User: Which surface of the target does this minibinder cover? The target is a START domain-containing protein from Sporocytophaga myxococcoides.

Target sequence: MILFFLLFFLSAFAQDWTLAKEKNGIKVYTREGKDSPIKEFKAVTIFEANMYVIEKILLNTKTYPEWYDHCKRAEQIGLQGNTVTMHMEYSMPFPFKNRDAVINLSATHINDLITIQITRNAVAIKEVEDIVRMPISEGGWQLRKINEHTTEVIHQFKGDPGGNIPVAIVNLFLVDGPLNTLTQLKGIVYQD

Starting binder: MSSEGPFSAEAAVAILEYLLKNGGSAEAFEKVYRQYMERNEFNPEDREEFARRYRELLKELQA

In silico complex, binder last:
């Protein structure tokens, strides 16, 4: 009963991922938002790199404008234990104001898996004039060692840009964002 | 690698339609046009589709 109920309950609440786009070895999936009309994304690809090399870049907040799609600025504002706090600003196309997020990146290592959890930090920085603070910004990275030179990378994100941007406009950017991000991340990882 | 990453003709058209509904000007239309064209230098089919839709929506703005 309990196990069967959990399987039924997980099936009822688990929203299936739908493949939205696949390009150059990067698969982007979307699913319906649970508490927002904005869809969530999950992007999956293989890196020809050691997972610790990738982790180092993901935790190096100053590099984000070089590879994270639409990231205009990124600044480390805290470090406590295994948690980095980062303030990111995202460029929005005219006529929309830029957005920012304050997030915690928390890394954990278990066997051949590195997980970086992204959670919203609501209190670290006051809102900035003419920039819209995102009310939802959470997700994560999963780096799974396949072998010494190859890593499966999964990036999930649930974001709400807030304000009055039409949902249709936001959802048009959702799939291309992760594609560009992972493509550019590979460029950074492979350059060095 | 730009903080101003590219966006599709479909997205640019959606922004123009938003401007039509929210009192945008011909100057605002031109700003969207320049922004799209600067970010999509090497996509000729997408650019041609956007240019066609832009002219249609600009006529609607000026009607």
């Amino acid at each position: 009963m309990i196990l069967f109920f959990l399987l039924f309950f997980l099936s009822a609440f688990a929203q299936d991922w739908t493949l939205a786009k696949e390009k150059n070895g990067i698969k982007v999936y979307t699913r319906e938002g649970k508490d927002s009309p904005i869809k969530e994304f999950k992007a999956v690809t293989i890196f020809e790199a050691n997972m610790y090399v990738i982790e180092k870049i993901l935790l190096n907040t100053k590099t984000y404008p070089e590879w994270y799609d639409h990231c205009k600025r990124a600044e480390q504002i805290g470090l406590q234990g295994n948690t980095v706090t980062m303030h990111m600003e995202y460029s929005m196309p005219f006529p929309f104001k830029n957005r920012d997020a304050v997030i915690n990146l928390s890394a954990t290592h278990i066997n051949d898996l590195i997980t970086i959890q992204i959670t919203r930090n609501a209190v670290a920085i006051k809102e900035v004039e003419d920039i819209v603070r995102m009310p939802i910004s959470e997700g994560g990275w999963q780096l799974r060692k396949i072998n010494e030179h190859t890593t499966e990378v999964i990036h999930q994100f649930k974001g709400d840009p807030g304000g009055n941007i039409p949902v249709a406009i936001v959802n048009l950017f959702l799939v291309d964002g992760p594609l560009n991000t992972l493509t550019q991340l590979k460029g950074i990882v492979y350059q060095d | 690698m730009s903080s101003e990453g590219p966006f599709s003709a479909e997205a640019a058209v959606a922004i123009l339609e938003y401007l039509l509904k929210n009192g945008g000007s011909a100057e605002a239309f031109e700003k969207v046009y320049r922004q799209y064209m600067e970010r999509n230098e090497f996509n000729p089919e997408d650019r041609e589709e956007f240019a066609r839709r832009y002219r249609e929506l600009l006529k609607e703005l000026q009607a």

Reply: It covers a largely hydrophobic patch formed by a target loop, Pro93 to Phe96, and a helix bearing Ile169, Leu172 and Phe173. The binder's first helix spans both, while its second gathers around target Phe94. Every structure and outcome here is computed, and none comes from measurement.

User: What happens in the first round, with E4Y, A11E and L19A?

Reply: Predicted binding is greatly reduced, and no reliable pose emerges. Binder Ala11, in the first helix, originally rests against target Leu172 and Phe173, whereas Glu4 and Leu19 only graze the target. A carboxylate on that oily surface is a plausible cause, though the substitutions are not tested separately.

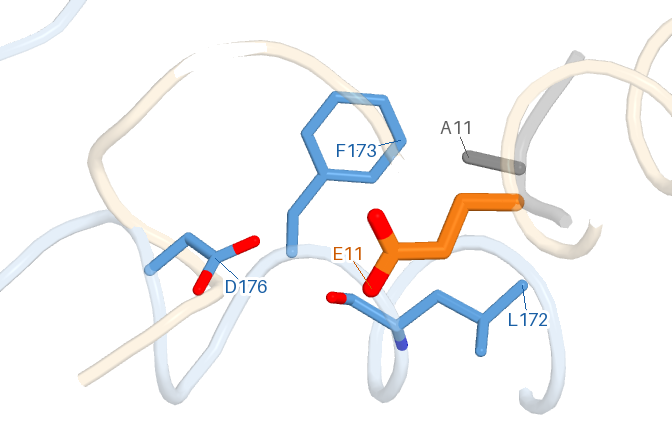
A11E is overlaid on the earlier pose near target Leu172, Phe173 and Asp176, with the old side chain gray, the new one orange and target residues blue. Only one of the repeated predictions is pictured each time, with dashes for its possible hydrogen bonds; the description keeps to bonds found in a majority of the models.

User: What about S3D and E4D?

Reply: They are predicted to be tolerated, with no gain. Both lie in the binder's N-terminal loop. Position 3 loses its faint contacts, and position 4 brushes target His70 instead of Ser91, so little is traded.

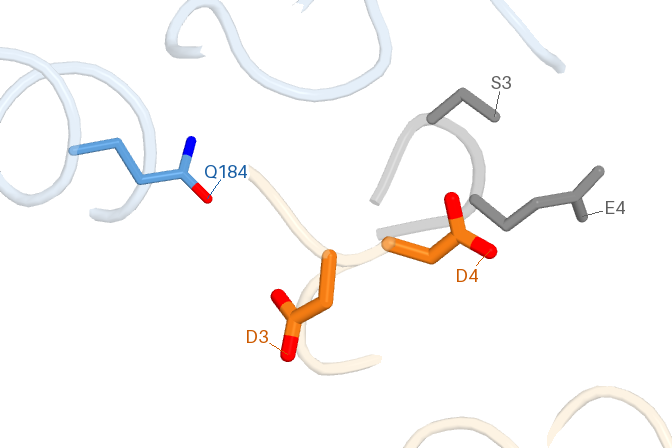
S3D and E4D appear with target Gln184, with the old binder overlaid on the new pose.

User: And M1K with S3L?

Reply: Predicted binding is unchanged. Binder Lys1 gives up methionine's light touch on target Pro65 and Glu66, and Leu3 only skims the surface, as serine does. The starting design remains the parent sequence, the best so far, on which each round builds.

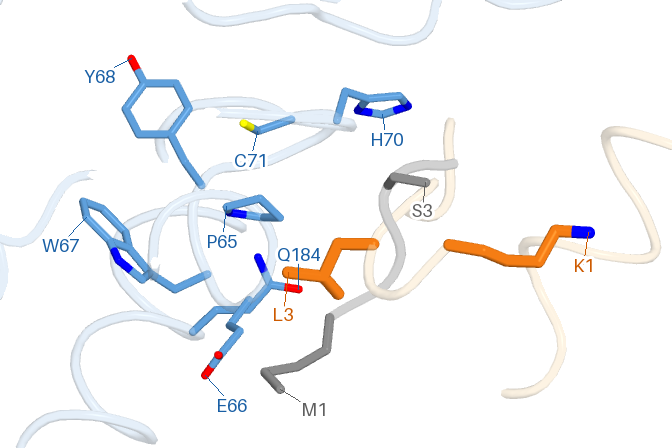
M1K and S3L are shown near target Pro65, Glu66, His70 and Cys71.

User: How do G5S, A11T and K31R fare?

Reply: Predicted affinity rises, and this becomes the parent sequence. Where binder Gly5 hardly meets the target, Ser5 hydrogen-bonds to target Asp69 through both backbone and side chain and rests against Asn180. Thr11 keeps target Phe173 but not Leu172, Arg31 lies against Phe94 as lysine does, and binder Phe7 loses Phe173. A new polar anchor for the loop is a likely explanation, but the gain belongs to the set.

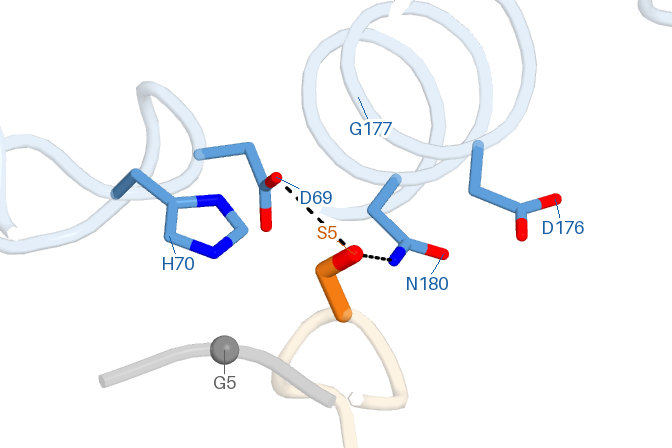
G5S is shown among target Asp69, His70, Asp176 and Asn180.

User: What follows from F7I, A14D and Q35L?

Reply: The calculation strongly disfavors them. In the first helix, Asp14 loses alanine's contact with target Ile169 and brings charge to a nonpolar area. In the second, Leu35 still meets target Phe94 but cannot make glutamine's hydrogen bond to its backbone. These losses may outweigh new contacts such as the firmer fit of binder Ile7 against target Pro93.

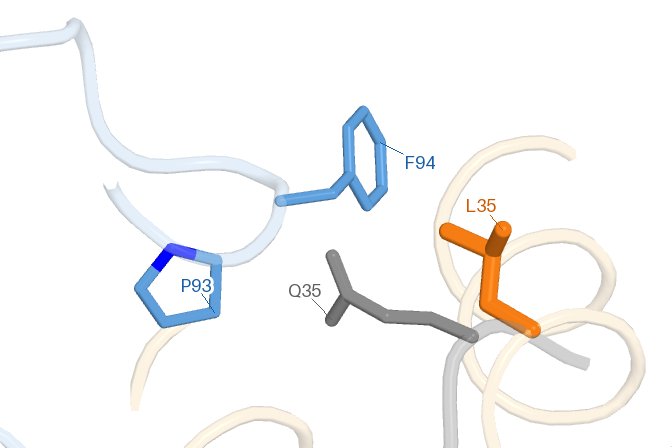
Q35L is shown beside target Pro93 and Phe94.

User: Suppose the substitutions are E10G, Y18Q and A28M?

Reply: Predicted affinity falls. Binder Tyr18, in the first helix, lies against target Pro95, Phe96 and Pro166 and hydrogen-bonds to Asn164. Gln18 keeps contact only with Asn164 and Pro166, perhaps because it lacks a broad aromatic face. Gly10 loses target Leu172, and Met28 only grazes Phe94. The binder also shifts, breaking the bonds from its Ser5 to target Asp69.

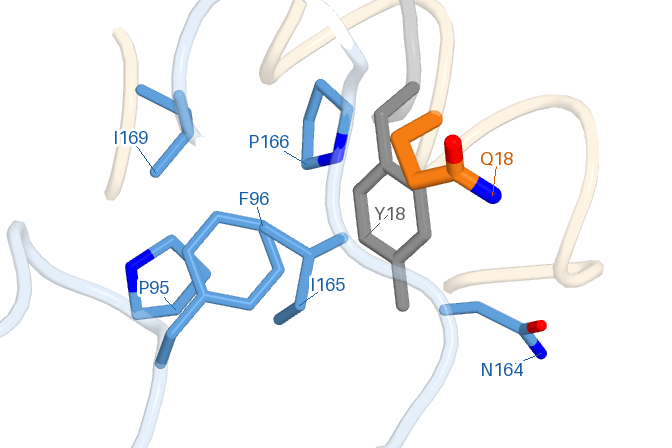
Y18Q is shown with target Pro95, Phe96, Asn164 and Pro166.

User: What do Y18T, A28H and Q35F do?

Reply: This combination is predicted to be severely damaging. The binder has no dependable placement, so its new contacts are unknown. Removing both the Tyr18 ring and the Gln35 amide plausibly loosens the hold of both helices on the target loop around Phe94.

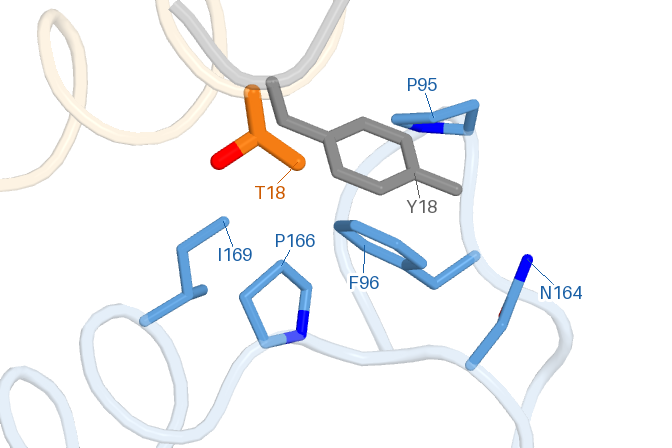
Y18T is overlaid on the earlier pose near target Pro95, Phe96 and Pro166.

User: How about F7I, A14M and Q35N?

Reply: Predicted binding is sharply reduced. Binder Ile7 meets target Pro93, and Met14 contacts Leu172 in place of Ile169. Asn35 retains an amide and touches target Phe94, yet loses Pro93 and the backbone hydrogen bond. Being one carbon shorter than glutamine, it may fail to reach, although the other substitutions could contribute.

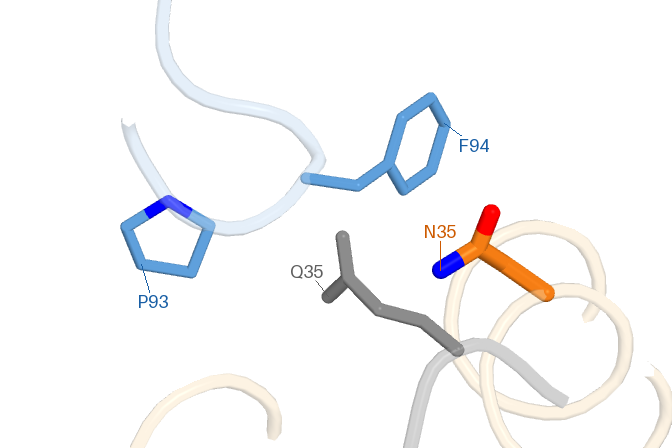
Q35N is shown next to target Pro93 and Phe94.

User: And a round with S5Q and T11S?

Reply: The pair is disfavored by the calculation. Binder Gln5 hydrogen-bonds to target Gln184, abandoning Asp69 and Asn180. Ser11, lacking threonine's methyl group, loses target Phe173 and only brushes Leu172. This suggests that a short polar group suits position 5, while position 11 benefits from a little nonpolar surface.

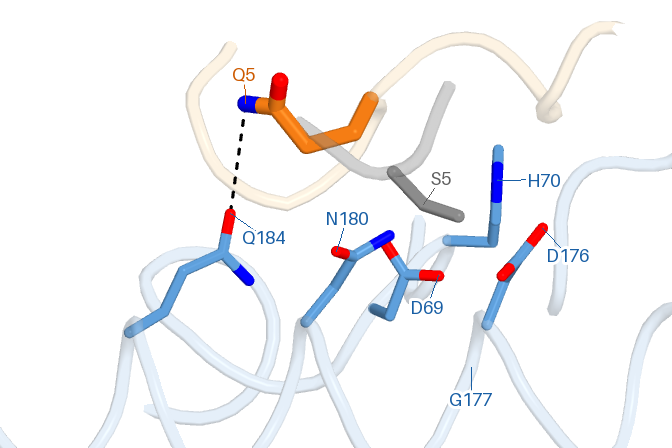
S5Q is shown with target Asp69, His70, Asn180 and Gln184.

User: What is the result of E10F with A14M?

Reply: Predicted binding is reduced. Binder Phe10 keeps target Leu172, and Met14 extends from Ile169 to Ala168 and Leu172. However, the binder moves, and its Ser5 parts from target Asp69 and Asn180. Extra hydrophobic bulk on the helix may come at the expense of the loop's anchor.

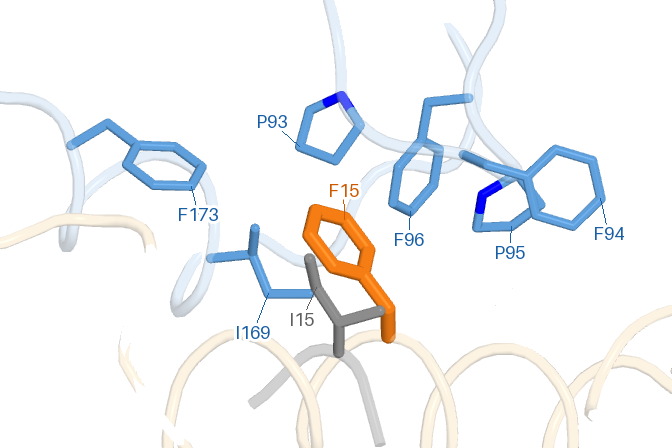
I15F is shown among target Pro93, Phe94, Phe96, Ile169 and Phe173.

User: Taking I15F together with R31M, how does that round compare with the parent sequence?

Reply: Predicted affinity falls steeply, and no convincing pose is found. In the parent sequence, binder Ile15 sits against target Pro93 and Arg31 against Phe94. A rigid ring at position 15 may crowd the interface, but its effect cannot be separated from that of Met31.

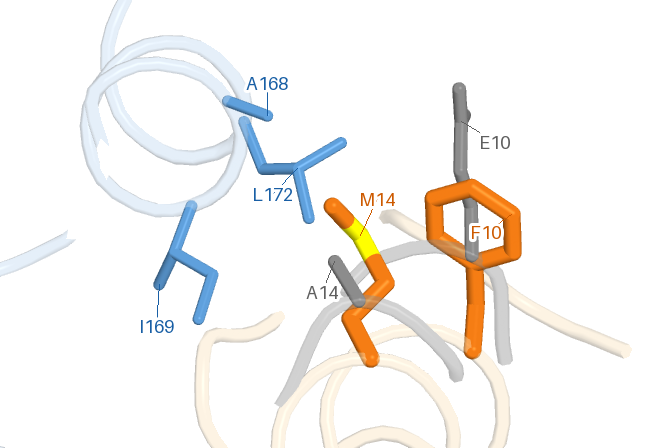
A14M and E10F are shown with target Ala168, Ile169 and Leu172.

User: What comes of T11A and A28D?

Reply: They are predicted to be tolerated, without displacing the parent sequence. Binder Ala11 touches both target Leu172 and Phe173, and Phe7 regains Phe173. Asp28, in the second helix, still meets target Phe94, perhaps with its charge facing water. Threonine therefore looks dispensable at position 11.

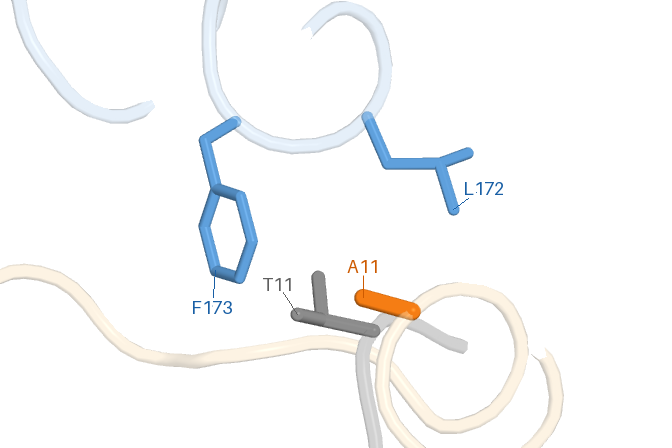
T11A is shown beside target Leu172 and Phe173.

User: What about S3G and E4D?

Reply: This pair is predicted to be advantageous and is carried into the parent sequence. Both loop positions previously only skim the target. Now the backbone of Gly3 hydrogen-bonds to target Asn180, while Asp4 lies against His70 and bonds to its backbone, despite the like charge of target Asp69 nearby. Glycine's flexibility may permit this fit. E4D brings no gain alongside S3D in the starting design, so its neighbors seem to matter.

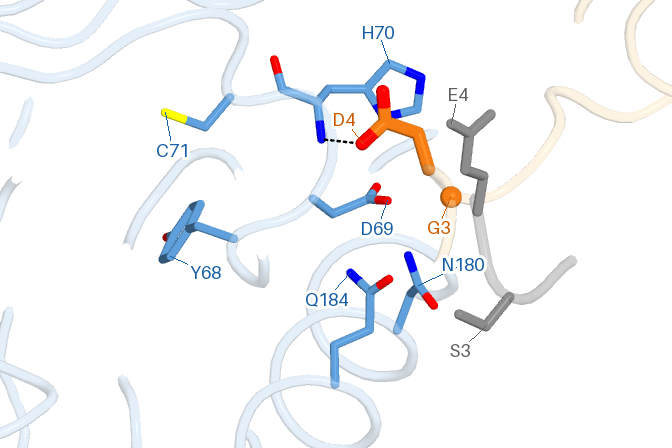
S3G and E4D appear near target Asp69, His70 and Asn180, with the old binder overlaid on the new pose.

User: How do T11V and R31Y turn out?

Reply: They are heavily disfavored by the calculation. Binder Thr11 touches target Leu172 and Phe173 in the current parent sequence, but Val11 keeps only Leu172. Tyr31 stays on target Phe94. The hydrogen bonds from binder Gly3 and Asp4 disappear, suggesting that changes in the helices can unseat the loop.

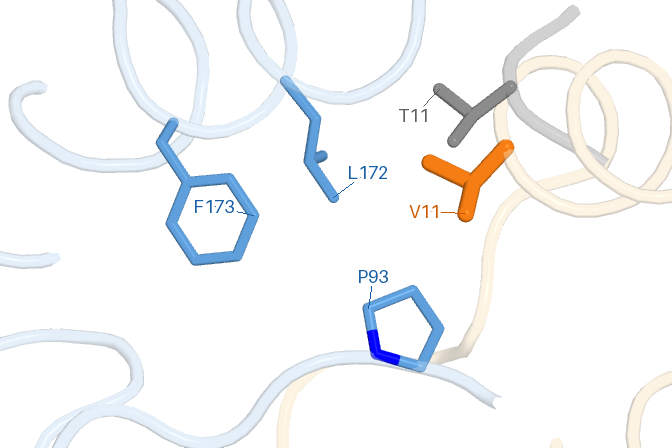
T11V is shown with target Pro93, Leu172 and Phe173.

User: And A12G, N43E and K59A?

Reply: Predicted affinity falls. These binder positions, in the first helix, a loop and the third helix, have no lasting target contact before or after, so contacts do not explain the result. Glycine might destabilize the first helix.

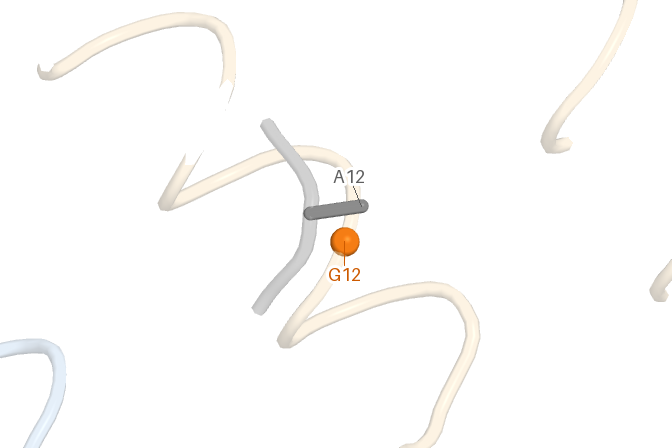
A12G is shown with no target residue close enough to draw.

User: Which design is best overall?

Reply: The predictions favor the one carrying S3G, E4D, G5S, A11T and K31R.

Final binder: MSGDSPFSAETAVAILEYLLKNGGSAEAFERVYRQYMERNEFNPEDREEFARRYRELLKELQA

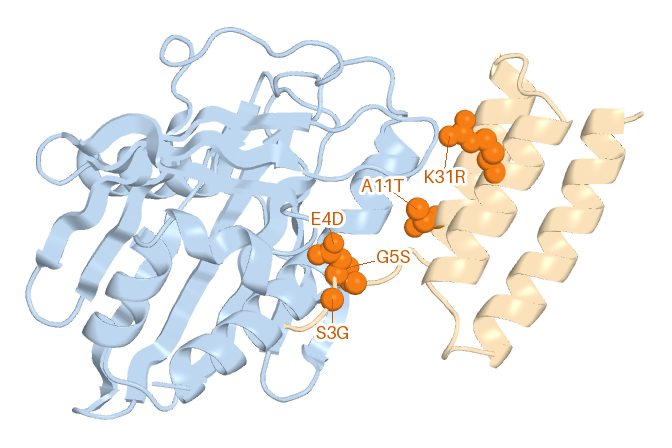
The whole complex shows the target in pale blue and the binder in pale orange, with side chains that differ from the start as orange spheres.

User: What does this target want from a binder?

Reply: The predictions favor a close nonpolar fit with hydrogen bonds at its edges. On the binder's first helix, that means alanine or threonine at position 11 against target Leu172 and Phe173, small Ala14 against Ile169, aliphatic Ile15 against Pro93, and aromatic Tyr18 across Pro95, Phe96 and Pro166. On the second, positions 28, 31 and 32 surround target Phe94 while Gln35 bonds to its backbone. In the binder's loop, Gly3, Asp4 and Ser5 are favored, bonding to target Asn180, His70 and Asp69, respectively.

The calculation disfavors variants with acidic residues at binder positions 11 or 14, extra bulk at 14 or 15, or replacements for Tyr18 or Gln35, along with those that detach the loop. Because substitutions come in groups, each preference for a single position remains an inference.